The surface this nanobody covered was a mostly helical patch of a NADAR family protein, where hydrophobic side chains lay among charged and polar ones. Every structure and binding outcome here was computed, not measured.

Target sequence: MQNAKVIDFFDGEWKYLSNFYGGPIIYNCLKYGTVEAAFQAQKTLLKNVQFEFTLMTAPQAKRAGRKVLLRRDWNEVKDKIMEDLVRLKFQIPKYREVLLSTGDAELVEGNWWKDTYWGVCAGIGHNKLGKILMKIRSELRRS

Starting nanobody: QVQLQESGGGLVQPGGSLRLSCAASGTTISKLNMGWYRQAPGKERELVASIFTSGITLYAESVEGRFTISRDNVKNTLYLQMNSLKPEDTAMYYCRDILSDSWGQGTQVTVSS

Co-folded model of the target and the binder:
């Protein structure tokens, strides 16, 4: 048995746990290259602007998302949207295999860019993405 | 099918400015998601700037604050205004219709050291 482990950065062999890698993601009839692009697109309800995110890489989408006028209910829906998108990604067999291979390891989205909502920076953060990943890992084991 | 023709390149001293043009035909440029790309010798082609139909613009980190992408819908022309040019900006510059993956033939920009 492997010792209990913490996976605290989503790089190297674990890069497909990151929203920046892996796809495509089909959500509400639009095909995005990554979870990141799909997530940033949902900051607006305008379908024509959402379509533009299907043409972007994850870094481009992150930057463009800072320029989008936020829908009024963003803070109320963003967690559910993130969970739904991540669930779609890990239904893809290649990425499902990677997530399941993490065993019972604690999954932490460590980062240096000070994201303490979705991840952890310098030991501080809610790690909501890591929690979503562990929840989906458990769901996949039951299916 | 869209056809694209770049112009406006040339030789310029460091700190100088150039404006590149990309004349489009075959469709209306305001309906296109467009980009400027560049390729220096021995390097891969890289995105410099994009403009989307919504008006959202994106820039490579290396050019942000110095370059400006814009379009003139009357002239059906895409522009790249390049200010504060550096030797590392030396490259062949191309315009592209992102969705159709149509490219122009390129225009050379050389920033002499």
């Amino acid at each position: 048995m492997q010792n209990a482990k913490v996976i605290d950065f989503f790089d190297g062999e674990w890069k497909y746990l990151s929203n920046f890698y892996g796809g495509p993601i089909i959500y509400n009839c639009l095909k995005y290259g990554t979870v990141e692009a799909a997530f940033q697109a949902q900051k607006t309800l305008l379908k024509n602007v959402q379509f533009e995110f299907t043409l972007m890489t994850a870094p481009q989408a992150k930057r463009a998302g800072r320029k989008v006028l936020l829908r009024r209910d963003w803070n109320e829906v963003k967690d559910k949207i993130m969970e739904d998108l991540v669930r779609l990604k890990f239904q893809i067999p290649k990425y499902r295999e990677v997530l399941l291979s993490t065993g019972d390891a604690e999954l932490v989205e460590g980062n240096w860019w000070k994201d303490t909502y979705w991840g952890v920076c310098a030991g501080i953060g809610h790690n909501k993405l890591g929690k979503i990943l562990m929840k989906i890992r458990s769901e996949l084991r039951r299916s | 099918q869209v056809q694209l023709q770049e112009s406006g390149g040339g030789l310029v001293q460091p700190g100088g400015s150039l404006r590149l043009s990309c004349a489009a035909s075959g469709t209306t440029i305001s309906k296109l998601n467009m980009g400027w790309y560049r390729q220096a010798p021995g390097k891969e082609r890289e995105l410099v700037a994009s403009i989307f139909t919504s008006g959202i613009t994106l820039y490579a980190e290396s050019v942000e604050g110095r370059f400006t992408i814009s379009r003139d819908n009357v002239k059906n022309t895409l522009y790249l205004q390049m200010n504060s040019l550096k030797p590392e900006d030396t490259a062949m510059y191309y315009c592209r219709d992102i969705l159709s993956d149509s490219w122009g033939q390129g225009t050379q920009v050389t920033v002499s050291s």

Numbering is sequential along each chain, with no antibody scheme applied. In the binder's CDR2, Thr53 and Ser54 hydrogen-bonded to target Glu52, and Thr57 made a backbone hydrogen bond to target Lys67. Binder Phe52 rested against target Glu52, Leu55 and Met56, and binder Leu58 against target Met56, Gln60, Arg63 and Ala64. Asn33 in CDR1 and Leu99 in CDR3 both leaned on target Leu55. All substitutions were in the binder.

The first mutant changed lysine 31 to arginine and phenylalanine 52 to tyrosine, and its predicted affinity rose above the starting design's. Neither side chain at CDR1 position 31 made lasting contact. Tyr52 added a hydroxyl to the ring and stayed against target Glu52 and Met56, though not Leu55 in this model. The contacts did not explain the gain, and both substitutions were carried forward in the incumbent, the best design so far.

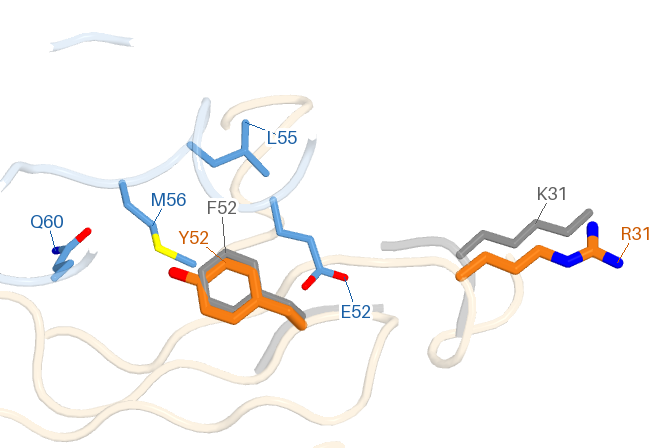
Phenylalanine 52 to tyrosine and lysine 31 to arginine, with old side chains gray, new ones orange, and target Glu52, Leu55, Met56 and Gln60 blue. Only one of the repeated predictions is pictured each time, with dashes for its possible hydrogen bonds; the discussion ignores those that don't recur across predictions.

Following asparagine 33 to tyrosine and leucine 58 to glutamate, the modelled complex was far less stable. Asn33 had touched target Leu55, and Leu58 the patch around target Ala64, but the mutant could not be placed reliably. Either added bulk or a charge at a packing position might have been responsible.

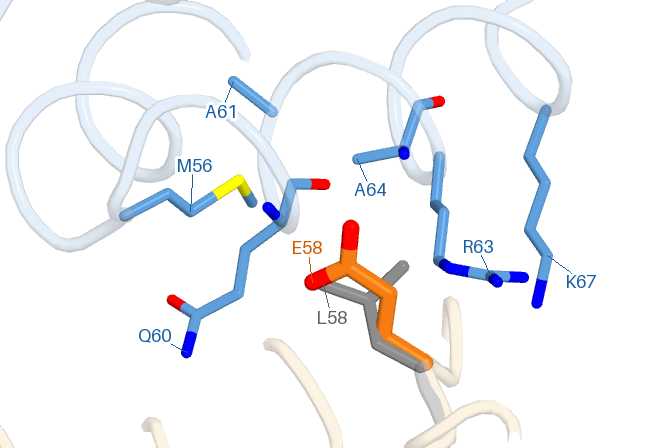
Leucine 58 to glutamate, overlaid on the earlier pose beside target Met56, Gln60, Arg63 and Ala64.

Tyrosine 52 to leucine with leucine 58 to tyrosine appeared to impair predicted binding severely. These CDR2 residues had covered the target from Glu52 to Ala64, and no dependable arrangement survived the swap. The ring and the branched chain were apparently not interchangeable.

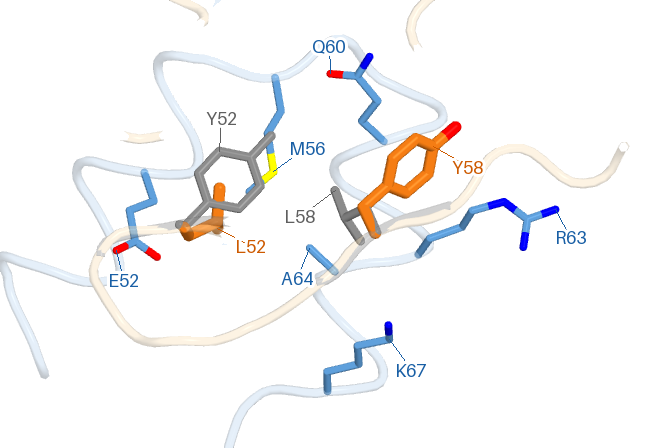
Tyrosine 52 to leucine and leucine 58 to tyrosine, overlaid on the earlier pose near target Glu52, Met56 and Arg63.

For isoleucine 98 to lysine in CDR3, the computed result was a gain in binding, and this mutant became the incumbent. Ile98 had rested on target Leu55, which the lysine only grazed. Lighter contact did not explain the gain, though a charged side chain may have suited a partly exposed position.

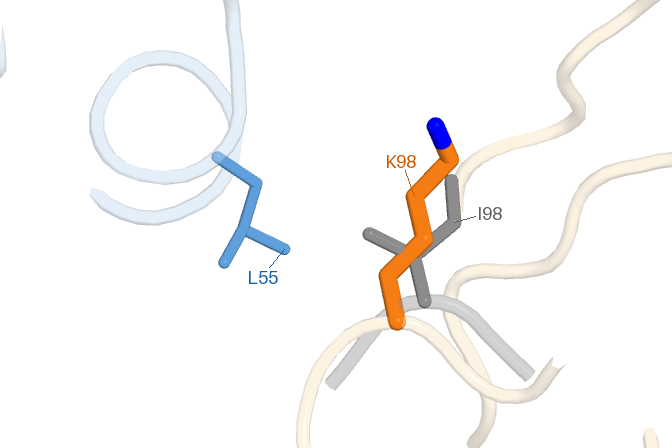
Isoleucine 98 to lysine beside target Leu55.

With threonine 53 to aspartate and tyrosine 59 to glutamine, predicted affinity sank far below the incumbent's. Thr53 had hydrogen-bonded to target Glu52 and Tyr59 had brushed target Arg63, whereas the mutant's placement was uncertain. Repulsion between aspartate and the target glutamate was plausible, but neither substitution was tested alone.

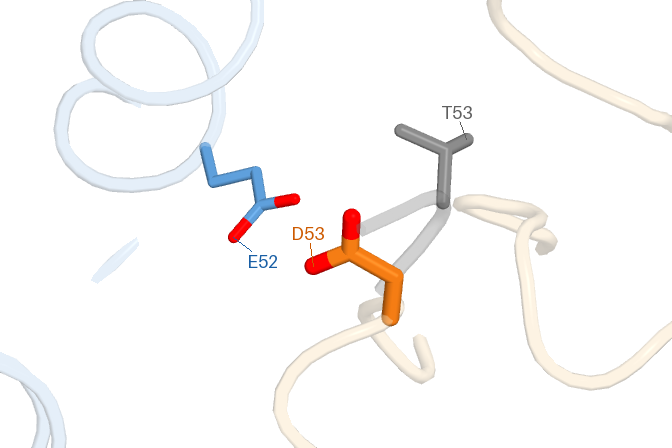
Threonine 53 to aspartate beside target Glu52.

After serine 54 to glycine, the complex was predicted to be much less stable. Serine had held target Glu52 through both backbone and side-chain hydrogen bonds. Glycine removed the hydroxyl and probably loosened the loop, and no trustworthy binding mode emerged.

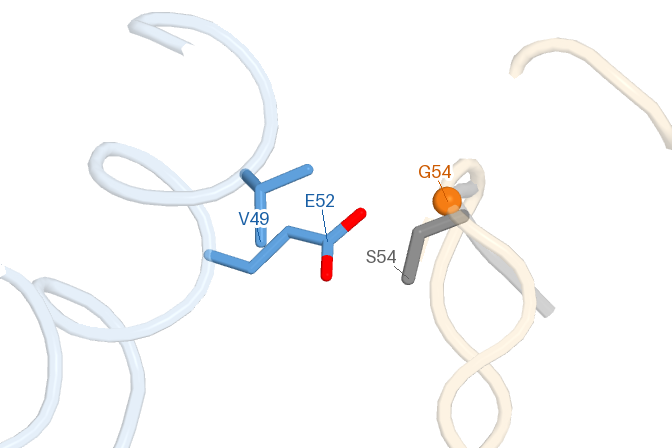
Serine 54 to glycine near target Val49 and Glu52.

Tyrosine 52 to tryptophan appeared to weaken modelled binding greatly. In the incumbent, the tyrosine lay against target Glu52, Leu55 and Met56. The mutant had no well-defined position, suggesting that the larger indole did not fit there.

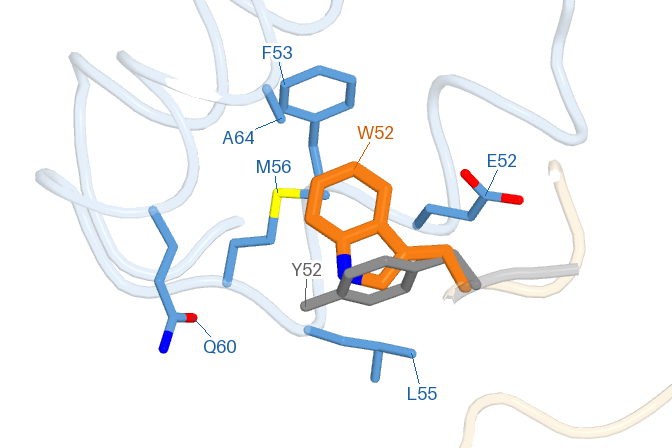
Tyrosine 52 to tryptophan, superimposed on the earlier pose with target Glu52, Leu55 and Met56.

For tyrosine 52 to valine, the result was a large loss in predicted binding. The docking became unreliable, perhaps because a short, branched side chain could not span the surface that the ring had covered.

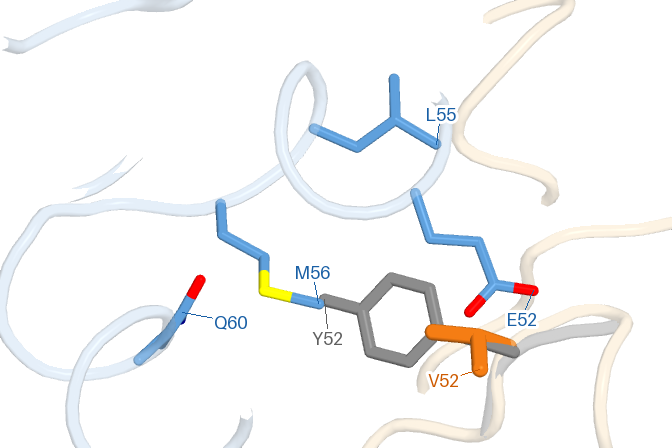
Tyrosine 52 to valine, superimposed on the earlier pose with target Glu52, Leu55 and Met56.

The mutant with threonine 53 to leucine and leucine 58 to aspartate fell far below the incumbent in expected affinity. It gave up a hydroxyl directed at target Glu52 and put a short acid where leucine had met target Gln60, Arg63 and Ala64. With no credible complex to inspect, the cause stayed unresolved.

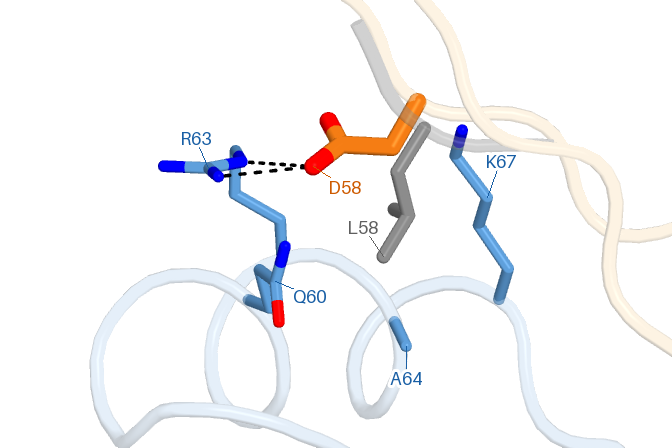
Leucine 58 to aspartate near target Gln60, Arg63, Ala64 and Lys67.

Following threonine 53 to valine, the modelled complex was more stable, and valine joined the incumbent. The backbone hydrogen bond to target Glu52 remained while the side-chain bond disappeared. Valine has threonine's branched shape with a methyl replacing the hydroxyl, so compact shape seemed to matter more here than polarity.

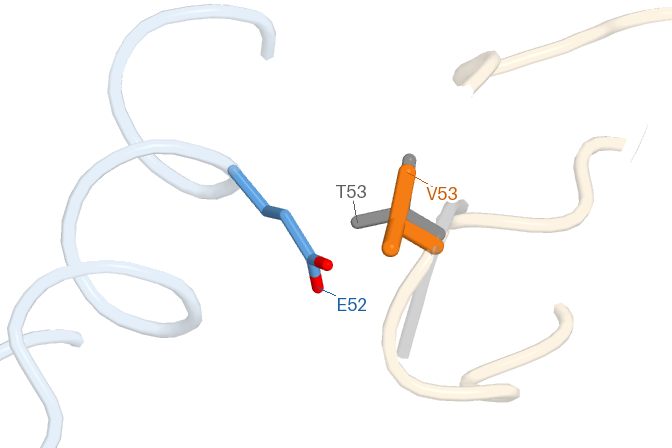
Threonine 53 to valine beside target Glu52.

Leucine 99 to tryptophan appeared to impair computed binding badly. By then this CDR3 leucine sat against target Phe51, and tryptophan did the same. The contacts therefore left the loss unexplained, although the indole may have been too bulky.

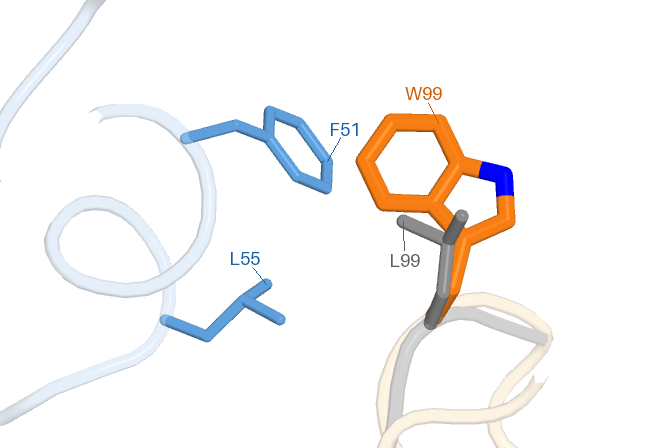
Leucine 99 to tryptophan near target Phe51 and Leu55.

For leucine 58 to asparagine with tyrosine 59 to isoleucine, the prediction was a large loss of binding relative to the incumbent. Asn58 still met target Gln60 but lost Arg63 and Ala64, while Ile59 skimmed target Arg63 as tyrosine had. That pointed toward reduced packing at position 58, without excluding an effect from its neighbour.

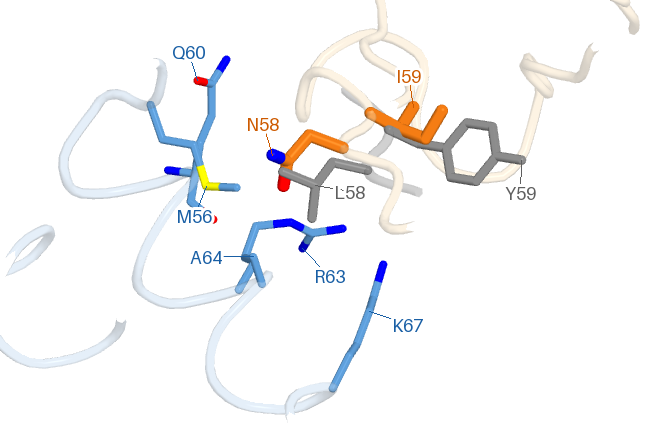
Leucine 58 to asparagine and tyrosine 59 to isoleucine near target Gln60, Arg63 and Ala64.

With valine 53 to isoleucine and lysine 98 to leucine, predicted affinity dropped below the incumbent's. Ile53 kept the backbone bond to target Glu52. Leu98 lost the lysine's faint contact with target Leu55, against which binder Leu99 now settled. These shifts did not clearly explain the decline or assign it to either substitution.

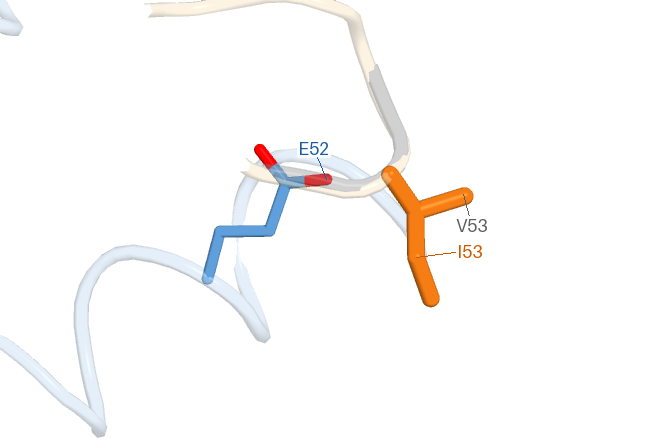
Valine 53 to isoleucine beside target Glu52.

After serine 54 to lysine and isoleucine 56 to glutamine, the computed complex was far less stable. Ser54 had bonded to target Glu52, and Ile56 had lightly touched target Val49, Glu52, Ala64, Lys67 and Val68. The mutant's geometry was uncertain. Losing serine may have sufficed, given the glycine result, but glutamine could also have contributed.

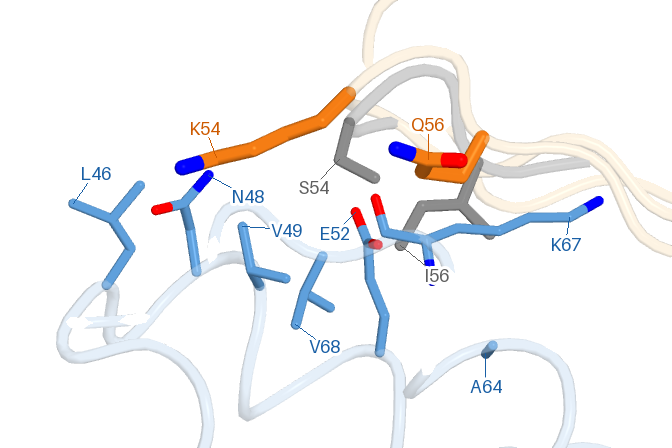
Serine 54 to lysine and isoleucine 56 to glutamine, laid over the earlier pose near target Val49, Glu52 and Lys67.

Serine 54 to leucine appeared to reduce predicted binding sharply. Leucine had no side-chain donor for the carboxylate of target Glu52, which probably contributed to the lack of a convincing bound arrangement.

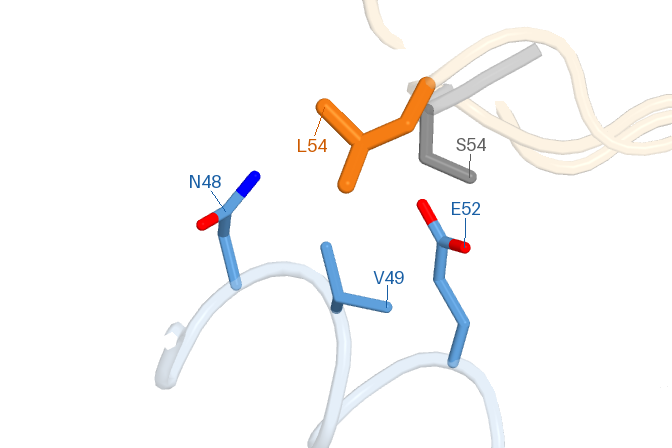
Serine 54 to leucine, laid over the earlier pose near target Asn48, Val49 and Glu52.

For tyrosine 52 to serine, the outcome was a heavy loss in modelled binding. No reliable interface replaced the ring's contacts with target Glu52, Leu55 and Met56. A hydroxyl without the aromatic surface was apparently insufficient.

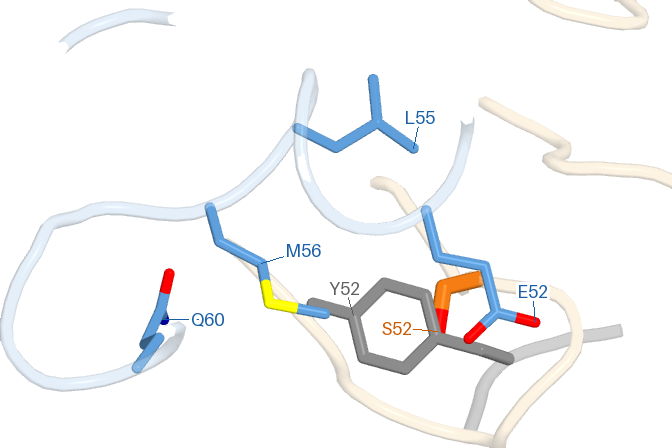
Tyrosine 52 to serine near target Glu52, Leu55, Met56 and Gln60.

The mutant with asparagine 33 to tyrosine and serine 54 to tyrosine had an expected affinity far below the incumbent's. Large rings replaced small residues facing target Leu55 and Glu52, respectively, and the binder's orientation became doubtful. Crowding at either site, or loss of serine's hydrogen bonding, could have accounted for it.

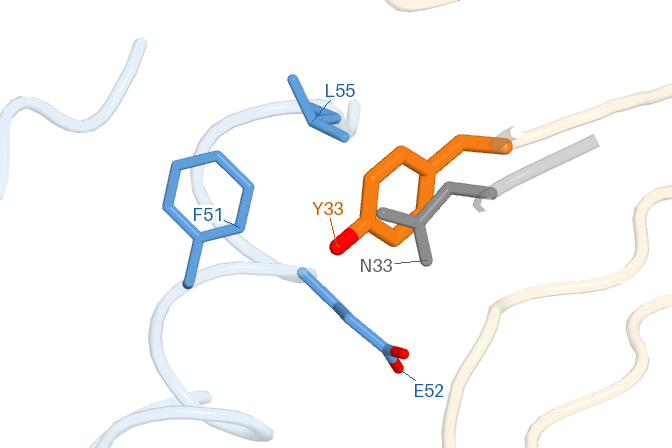
Asparagine 33 to tyrosine near target Phe51, Glu52 and Leu55.

Following serine 54 to arginine, the predicted complex was much less stable. Arginine can pair with glutamate, yet no believable arrangement replaced serine's bonds to target Glu52. The site seemed to need a short, precisely placed donor more than an opposite charge.

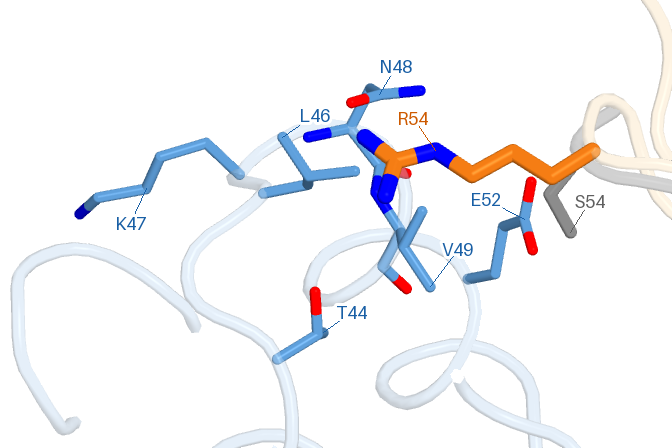
Serine 54 to arginine, overlaid on the earlier pose near target Asn48, Val49 and Glu52.

The best design overall carried lysine 31 to arginine, phenylalanine 52 to tyrosine, threonine 53 to valine and isoleucine 98 to lysine. Its predicted binding was far better than the starting nanobody's, and its interface was modelled with confidence.

Final sequence: QVQLQESGGGLVQPGGSLRLSCAASGTTISRLNMGWYRQAPGKERELVASIYVSGITLYAESVEGRFTISRDNVKNTLYLQMNSLKPEDTAMYYCRDKLSDSWGQGTQVTVSS

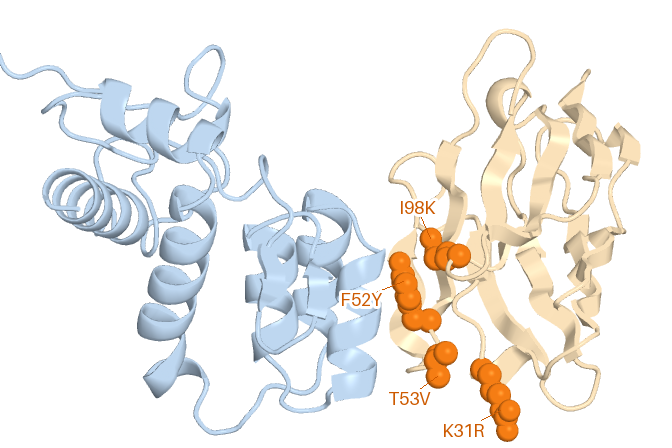
The whole final complex, with the target pale blue, the binder pale orange and side chains that differ from the start as orange spheres.

Against this target, the predictions favored an interface carried by CDR2. At binder position 52 they favored a single aromatic ring over target Glu52, Leu55 and Met56, although tyrosine's contribution was never separated from that of Arg31. They preferred compact valine at 53 and serine at 54 for hydrogen bonding to target Glu52, and leucine at 58 against target Gln60, Arg63 and Ala64. Binder Thr57, never varied, supplied the backbone bond to target Lys67. Around this core, the favored binder kept Asn33 on target Leu55 and Leu99 on target Phe51, with lysine rather than isoleucine at 98.

The predictions argued most clearly against replacing Ser54, putting small residues or tryptophan at 52, and putting tryptophan at 99. Acidic, polar or aromatic residues at 58, aspartate or larger aliphatic residues at 53, and tyrosine at 33 also looked unfavorable, but each was seen only alongside another substitution.